The surface that this nanobody covers is largely helical: one stretch of helix, where charged side chains surround a few nonpolar ones, and a neighbouring loop with the helix ends that flank it. It belongs to a nucleotidyltransferase substrate binding protein from an unclassified Algoriphagus, and the sequence may represent just one domain.

The target sequence is: MKTLAKNPAQAHVEFSNSLEELVDYSRRAKSSEFSEAHSRQLLICFEKTHELALDLLTSYFKQLGKGPYSGSRDLTVEAFHADLIDDGKAWLDIVIDRIQYSPVYEIDTQEKFLVNIHKRYIRLLQRFEETMSKKLNE

The starting nanobody is: QVQLQESGGGLVQAGGSLRLSCAASGSGVSLDFVTWYRQAPGKQREWVATMFGESYKIYASSVEGRFTLSRDNAKNTVYLQMNSLKPEDTAVYYCNLSQDFDDYWGQGTQVTVSS

Backbone model:
Amino acid sequence: MKTLAKNPAQAHVEFSNSLEELVDYSRRAKSSEFSEAHSRQLLICFEKTHELALDLLTSYFKQLGKGPYSGSRDLTVEAFHADLIDDGKAWLDIVIDRIQYSPVYEIDTQEKFLVNIHKRYIRLLQRFEETMSKKLNE
Amino acid sequence: QVQLQESGGGLVQAGGSLRLSCAASGSGVSLDFVTWYRQAPGKQREWVATMFGESYKIYASSVEGRFTLSRDNAKNTVYLQMNSLKPEDTAVYYCNLSQDFDDYWGQGTQVTVSS
Repeated sequence: MKTLAKNPAQAHVEFSNSLEELVDYSRRAKSSEFSEAHSRQLLICFEKTHELALDLLTSYFKQLGKGPYSGSRDLTVEAFHADLIDDGKAWLDIVIDRIQYSPVYEIDTQEKFLVNIHKRYIRLLQRFEETMSKKLNE
Repeated sequence: QVQLQESGGGLVQAGGSLRLSCAASGSGVSLDFVTWYRQAPGKQREWVATMFGESYKIYASSVEGRFTLSRDNAKNTVYLQMNSLKPEDTAVYYCNLSQDFDDYWGQGTQVTVSS
């Protein structure tokens, strides 16, 4: 078990920066330059951003004397119970989608995940960023 | 409020074509994120195609090459051109507009493909 990691404030900055990059990728999806190669980069950026969200949660819980948790599912459930995320079902759908589509490059499964990132998951991550910003300033 | 109205469904023989329309009305309509779904009786709703903005279009593999998305901004309408229709395409087709963190749904239009 790691005894030291970045503190929650550092984890929040890294998560927030990756989230801004992800939002920029999503905006570019409306341009004629967006392609299959760009959609792969969007998926990579999303996975990085979600991992940074999980790192932030882990660091936050460790500061409270909680954890470690044995996977992203259990960590997500604890975040919901602690009111750090407001849609536990949708957050668990992220975990499921990443397992089912990784390392998948089949167009149909990847495209469904891509649609869900744009339609649902970016908003969840933006709300989480706001929640953690408030929590870290208490 | 945004409202959606699908039209253009009907009965067609296998190998035939139909063009579905999804007309949006209301203030502040943006067609930047429109998705078509379909649902056959007793089945779960199935993703068909999504249009992001004017040019980025993605399709389910079961319809790719046969179905084409387009839009007419002056009419606030998205179209689904369905060619080489198969009996397996028989379903109620729904359009969905995602805007400002809300989803808007039409009532659906029936497509029936006879063999």

All structures and effects on binding described here are computed, not measured, and may be mistaken. Numbering is sequential along each chain and follows no antibody scheme. Each design is compared with its parent, the best design up to that point.

The first design combines Tyr56→Ser and Ile58→Met in CDR2 with Ser98→Gln in CDR3. In the parent, Tyr56 rests on target Phe34, Ile58 lies against target Glu111, and Ser98 grazes target Lys119. The design scores far below the parent. It has no reliably modelled pose; losing the aromatic contact with Phe34 is a plausible cost, but the three effects cannot be separated.

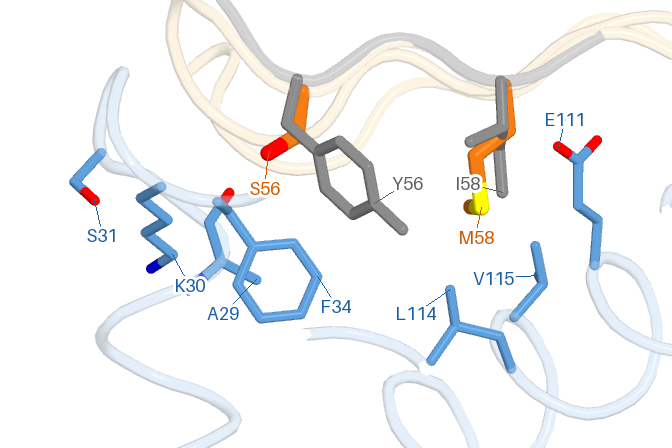
Tyr56→Ser and Ile58→Met on the parent's pose near target Phe34 and Glu111, with old side chains gray, new ones orange and target residues blue. The close-ups each come from a single predicted structure, whose polar contacts are dashed; some don't hold up in repeat predictions, and the text doesn't count them.

Tyr59→Lys and Phe101→Tyr come next. Binder Tyr59 has no steady partner, whereas Phe101 lies against target Arg123 and shares a backbone hydrogen bond with it. Together the substitutions are predicted to destabilize the complex greatly. The nanobody cannot be placed with confidence, leaving open whether the new charge, the new hydroxyl or both are responsible.

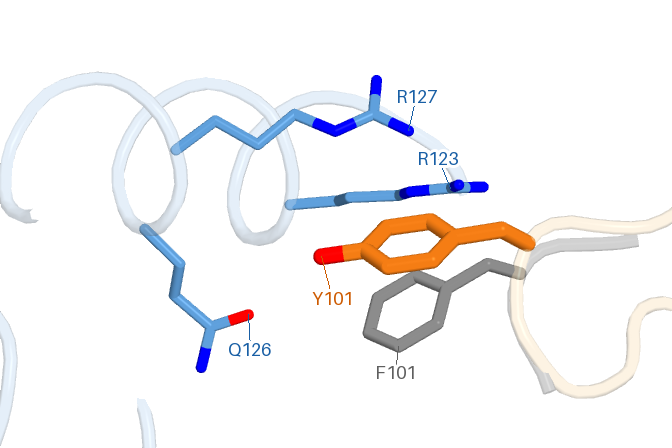
Phe101→Tyr laid onto the parent's pose, beside target Arg123, Gln126 and Arg127.

Gly53→Glu adds an acidic side chain where CDR2 only brushes target Lys30. This design is expected to be a weaker binder. Although a salt bridge to the lysine seems possible, no dependable pose emerges; the binder loop may need the small size or backbone freedom of glycine.

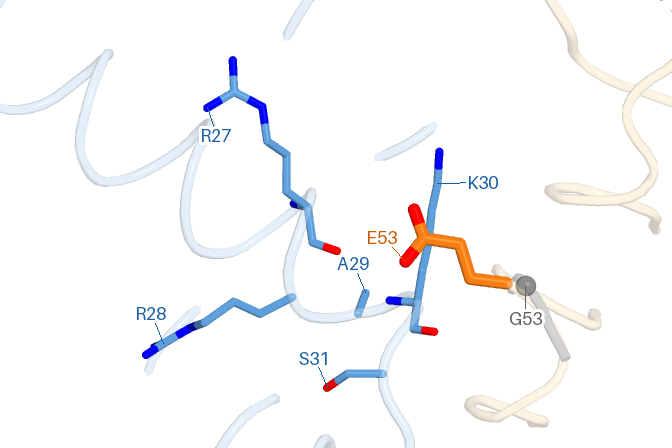
Gly53→Glu overlaid on the parent's pose, near target Ala29 and Lys30.

Ile58→Leu is paired with Ser98→Asn, changing the residues that lie against target Glu111 and at the edge of target Lys119. The design scores above the starting nanobody and becomes the parent. Leu58 reaches target Leu114 as well as Glu111, Asn98 remains marginal, and binder Tyr56 gains a hydrogen bond to target Ser39. Leucine's branching may fit the helix better, though neither substitution is tested alone.

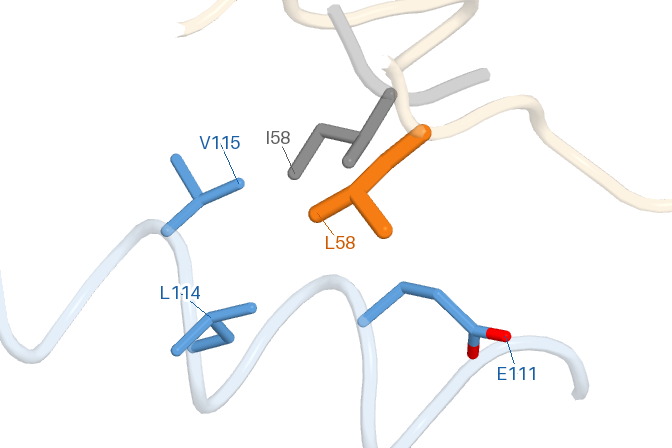
Ile58→Leu with target Glu111, Leu114 and Val115.

In CDR1, Phe33→Val removes a ring that covers target Val115, His118 and Lys119. Predicted binding is essentially unchanged, and the parent is kept. Valine hardly reaches His118, but binder Asp32 gains a salt bridge to target Lys30, while binder Tyr56 and Asn98 settle against target Ser35 and Lys119. These adjustments may offset the lost packing.

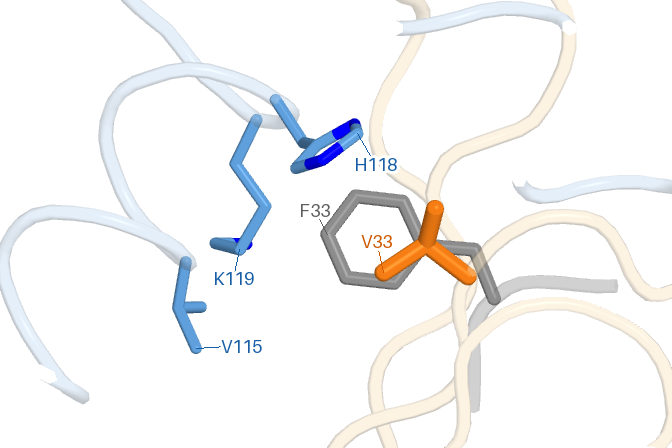
Phe33→Val with target Val115, His118 and Lys119.

Asn96→Lys replaces a CDR3 residue that hydrogen-bonds to target Lys119. A much weaker binder is expected. There is no trustworthy pose to inspect, but exchanging a hydrogen-bond partner of a lysine for a longer side chain of like charge probably brings both repulsion and crowding.

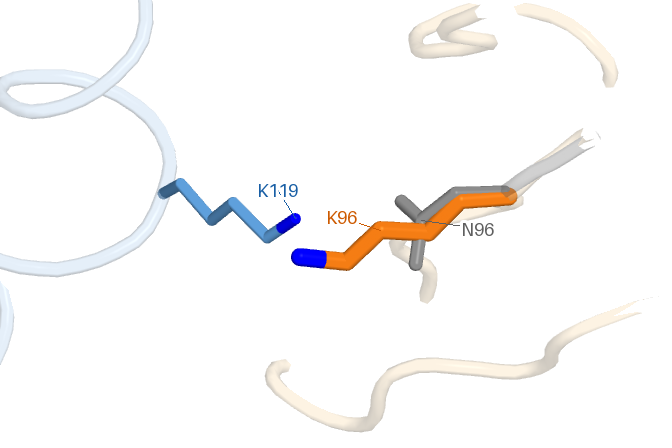
Asn96→Lys placed on the parent's pose, with target Lys119.

Asn98→Asp puts a negative charge at a position in light contact with the same target lysine. The design scores below the parent. Aspartate still only skims Lys119 and forms no salt bridge, while binder Phe101 regains a backbone hydrogen bond to target Arg123. The contacts do not explain the loss; one possibility is the cost of partly desolvating an unpaired carboxylate.

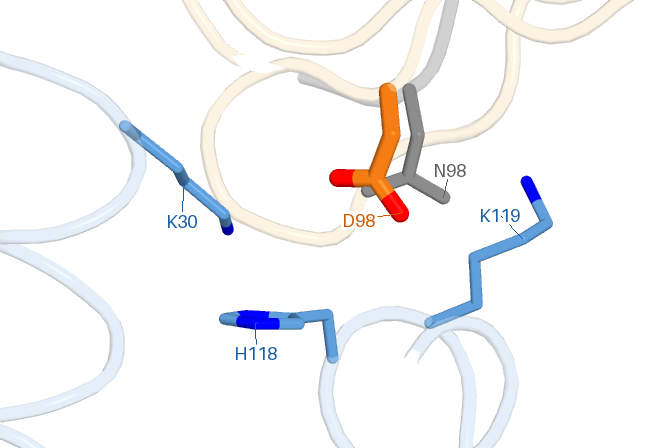
Asn98→Asp with target Lys30, His118 and Lys119.

Phe33→Leu exchanges the ring over target Val115, His118 and Lys119 for a branched aliphatic group. It scores level with the parent and is not adopted. Leucine keeps His118 and Lys119, and binder Phe52, Tyr56 and Asn98 gain contacts with target Leu114, Ser35 and Lys119, respectively. Aromaticity appears dispensable at this position.

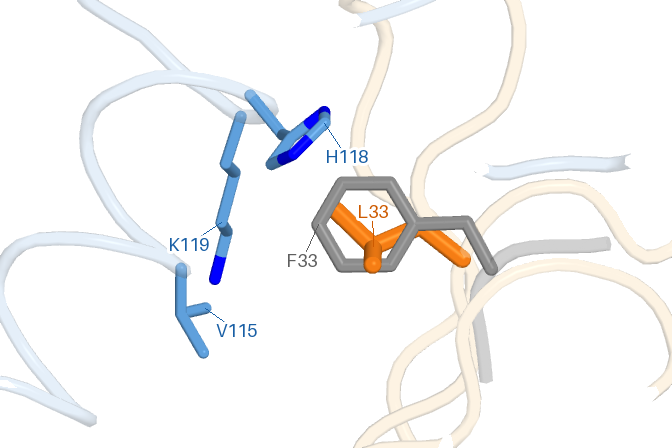
Phe33→Leu with target Val115, His118 and Lys119.

Two CDR2 aromatics change in Phe52→Trp and Tyr59→Phe. In the parent, Phe52 sits against target Ala29 and His118, and Tyr59 just reaches target Asp108. The pair is predicted to destabilize the complex. Yet Trp52 adds target Leu42 and Leu114 to its partners, and Phe59 brushes target Glu111. Binder Asp32 also forms a salt bridge with target Lys30, and binder Tyr37 and Phe101 meet target Lys119 and Val23. These contacts do not account for the result, which might reflect strain around the larger indole or the missing hydroxyl.

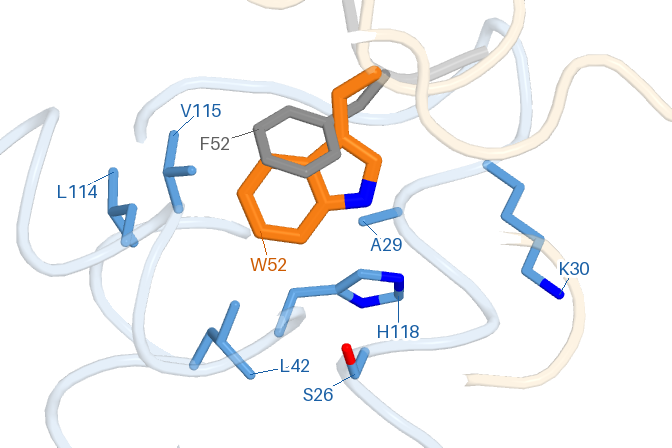
Phe52→Trp among target Ala29, Leu42, Leu114 and His118.

Phe33→Met offers a flexible chain in place of the ring on target Val115, His118 and Lys119. The predicted stability of the complex hardly moves, so the parent stays. Methionine touches target Lys30, Val115 and His118, again suggesting that the site accepts nonpolar side chains of several shapes.

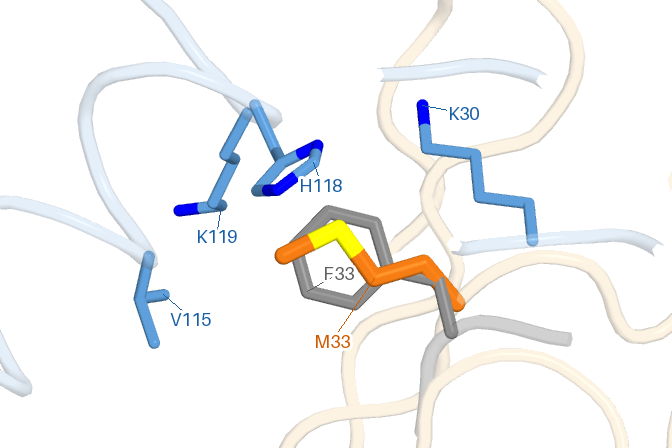
Phe33→Met with target Lys30, Val115, His118 and Lys119.

Leu58→Lys and Phe101→His alter separate patches, the leucine lying on target Glu111 and Leu114 and the phenylalanine on target Ile122 and Arg123. This design scores far below the parent. Its binding mode is uncertain. Lysine could in principle pair with Glu111, but both substitutions make packing residues more polar, which is the likely cost.

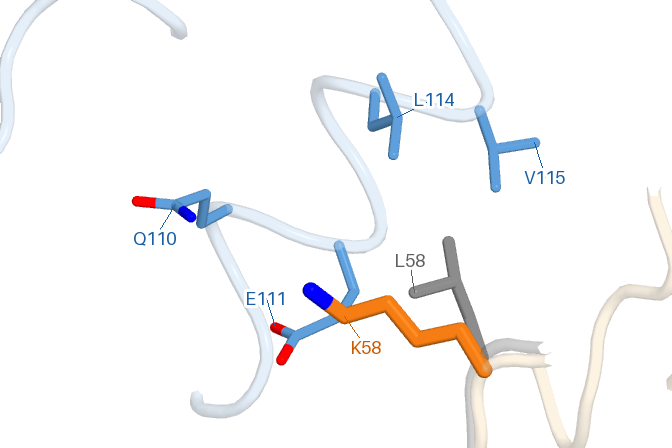
Leu58→Lys superimposed on the parent's pose, near target Glu111 and Leu114.

Phe101→Met, made alone, replaces the ring on target Ile122 and Arg123 with another nonpolar group. It is predicted to destabilize the complex severely. Methionine retains Ile122 and has a backbone hydrogen bond to Arg123, but no longer packs against that arginine. Hydrophobicity alone seems insufficient here, perhaps because a flat ring is better able to lie along an arginine side chain.

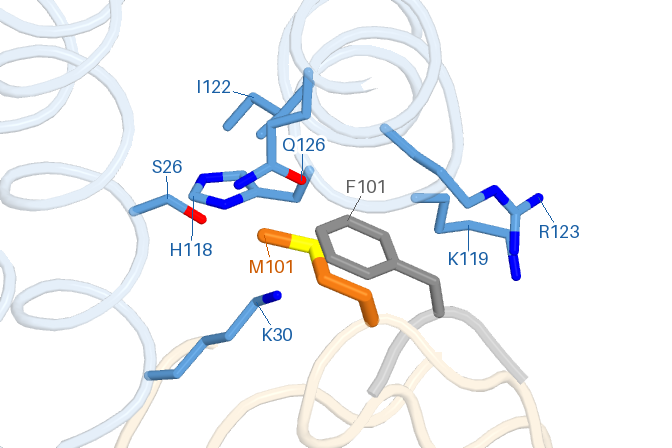
Phe101→Met with target Ile122, Arg123 and Gln126.

Asp32→Gln, Leu58→Asn and Phe101→Leu are introduced together. On the target, the original residues touch Lys30, the Glu111 and Leu114 pair, and the Ile122 and Arg123 pair, respectively. The result is expected to be a far weaker binder. No pose is well supported and no single cause can be assigned, although loss of the ring at binder position 101 fits the methionine result.

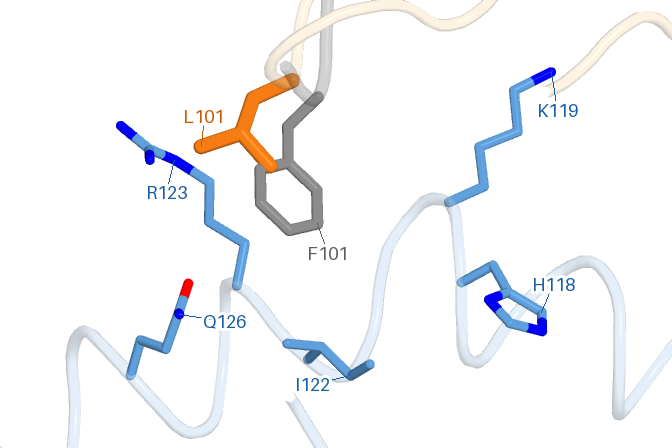
Phe101→Leu laid onto the parent's pose, near target Ile122 and Arg123.

Thr50→Lys and Tyr56→Phe both fall in CDR2. Thr50 contacts target Val115, while Tyr56 rests on target Phe34 and hydrogen-bonds to target Ser39. The design scores far below the parent. Without a reliable pose the reason is conjecture: lysine would bring a long, charged chain to a nonpolar valine, and phenylalanine lacks the hydroxyl for bonding to serine.

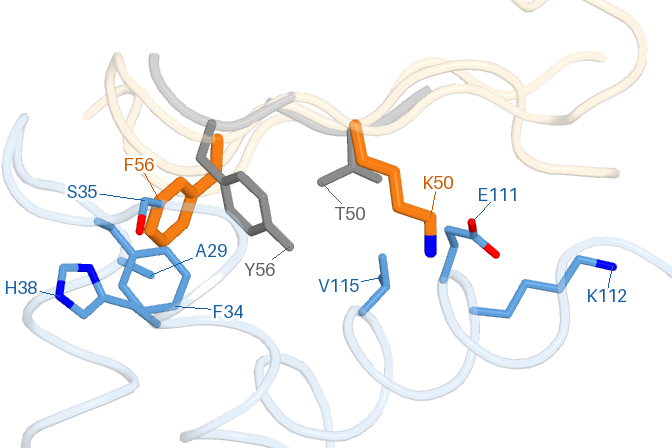
Thr50→Lys and Tyr56→Phe on the parent's pose, with target Phe34, Ser35 and Val115.

Phe101→Tyr, now on its own, adds a hydroxyl to the ring against target Ile122 and Arg123. The substitution is predicted to stabilize the complex and is carried forward. Tyrosine keeps both contacts and makes a backbone hydrogen bond to Arg123. Methionine makes that bond too, so the advantage more probably lies in a retained ring whose polar tip suits these surroundings. The earlier loss with Tyr59→Lys and Phe101→Tyr now points toward the lysine, although the parents differ.

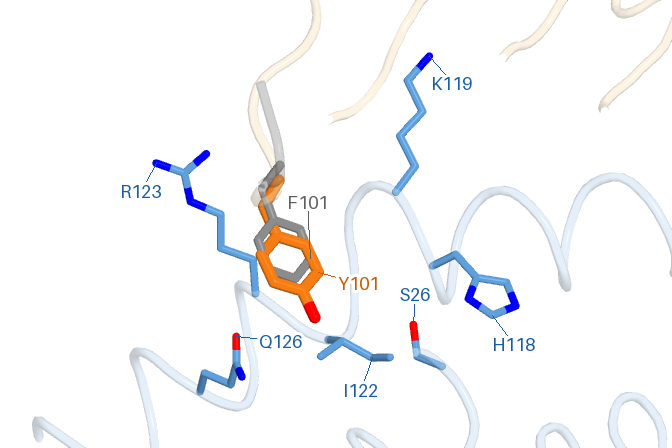
Phe101→Tyr with target Ile122, Arg123 and Gln126.

Glu54→Gly removes a CDR2 side chain that has no consistent contact with the target. Binding is expected to be about the same, and the parent is retained. Glycine makes only glancing contact with target Ser32, so little seems to be lost or gained.

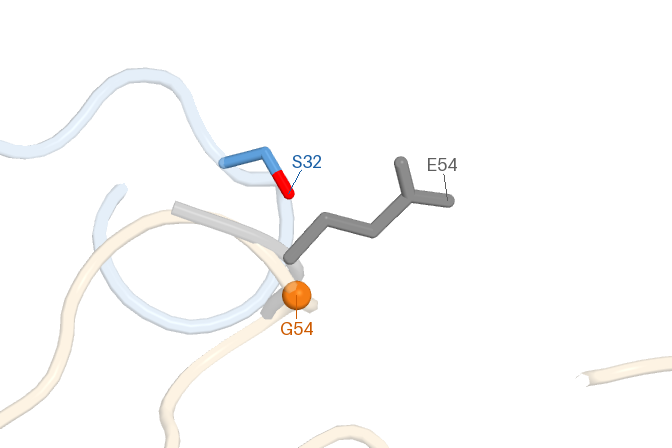
Glu54→Gly beside target Ser32.

Phe33→Leu and Glu54→Gly are then combined with Asp102→Glu. In the parent, Phe33 covers target Lys30, Val115, His118 and Lys119, Glu54 has no steady partner, and Asp102 forms a salt bridge with target Arg123. The combination scores above the parent, and all three substitutions are kept. Leu33 holds His118 and Lys119, Gly54 makes a backbone-to-backbone hydrogen bond with target Ala29, and Glu102 loses steady contact. Binder Phe52 gains packing against Ala29, as does binder Tyr56 against target Ser35 and Ser39. Closer seating of CDR2 may outweigh the lost salt bridge. The first two substitutions are neutral when tried singly and the third is never isolated, so none can take sole credit.

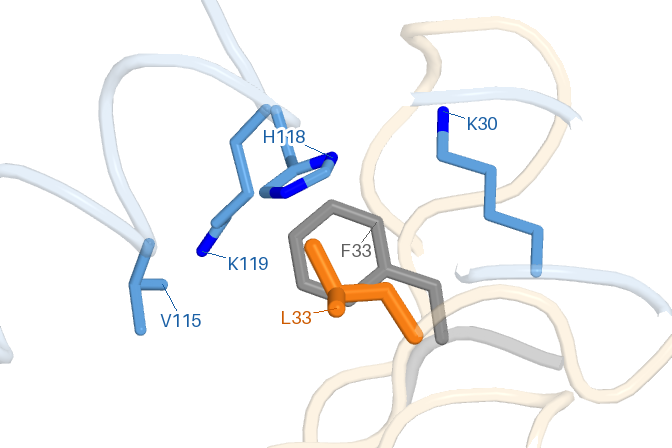
Phe33→Leu with target Lys30, Val115, His118 and Lys119.

This design is the best overall and is expected to be a far stronger binder than the starting nanobody. It carries Phe33→Leu, Glu54→Gly, Ile58→Leu, Ser98→Asn, Phe101→Tyr and Asp102→Glu, and its interface is modelled with confidence.

Its sequence is: QVQLQESGGGLVQAGGSLRLSCAASGSGVSLDLVTWYRQAPGKQREWVATMFGGSYKLYASSVEGRFTLSRDNAKNTVYLQMNSLKPEDTAVYYCNLNQDYEDYWGQGTQVTVSS

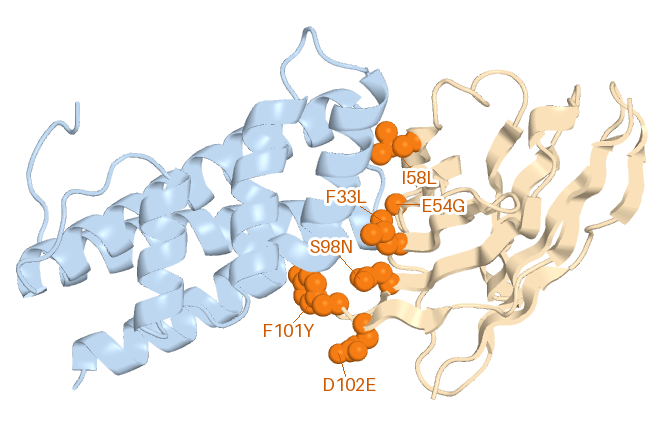
The final complex, with the target pale blue, the binder pale orange and the side chains that differ from the start as orange spheres.

The predictions favor a binder that surrounds target Lys119 with polar partners and packs on either side of it. In the final model, that lysine forms hydrogen bonds with binder Tyr37 and Asn96 and a salt bridge with binder Asp103, with neutral Asn98 alongside. Binder position 101 prefers a six-membered aromatic ring against target Ile122 and Arg123, with tyrosine the best of those tried. In CDR2, the favored arrangement has Thr50 on target Val115, Phe52 among target Ala29, Leu114 and His118, Tyr56 on target Phe34 and Ser39, and Leu58 on target Glu111, though the evidence comes from combined substitutions. Framework Trp47 and Ser61 extend the interface to target Asp108 but are never varied.

Binder position 33 tolerates several nonpolar side chains, and the best design does without a salt bridge from position 102. The predictions disfavor losing the ring at 101 and adding charge at binder positions 53, 96 and 98, and less certainly at 50, 58 and 59. On this surface, neither a nearby opposite charge nor a longer list of contacts is enough to improve predicted binding.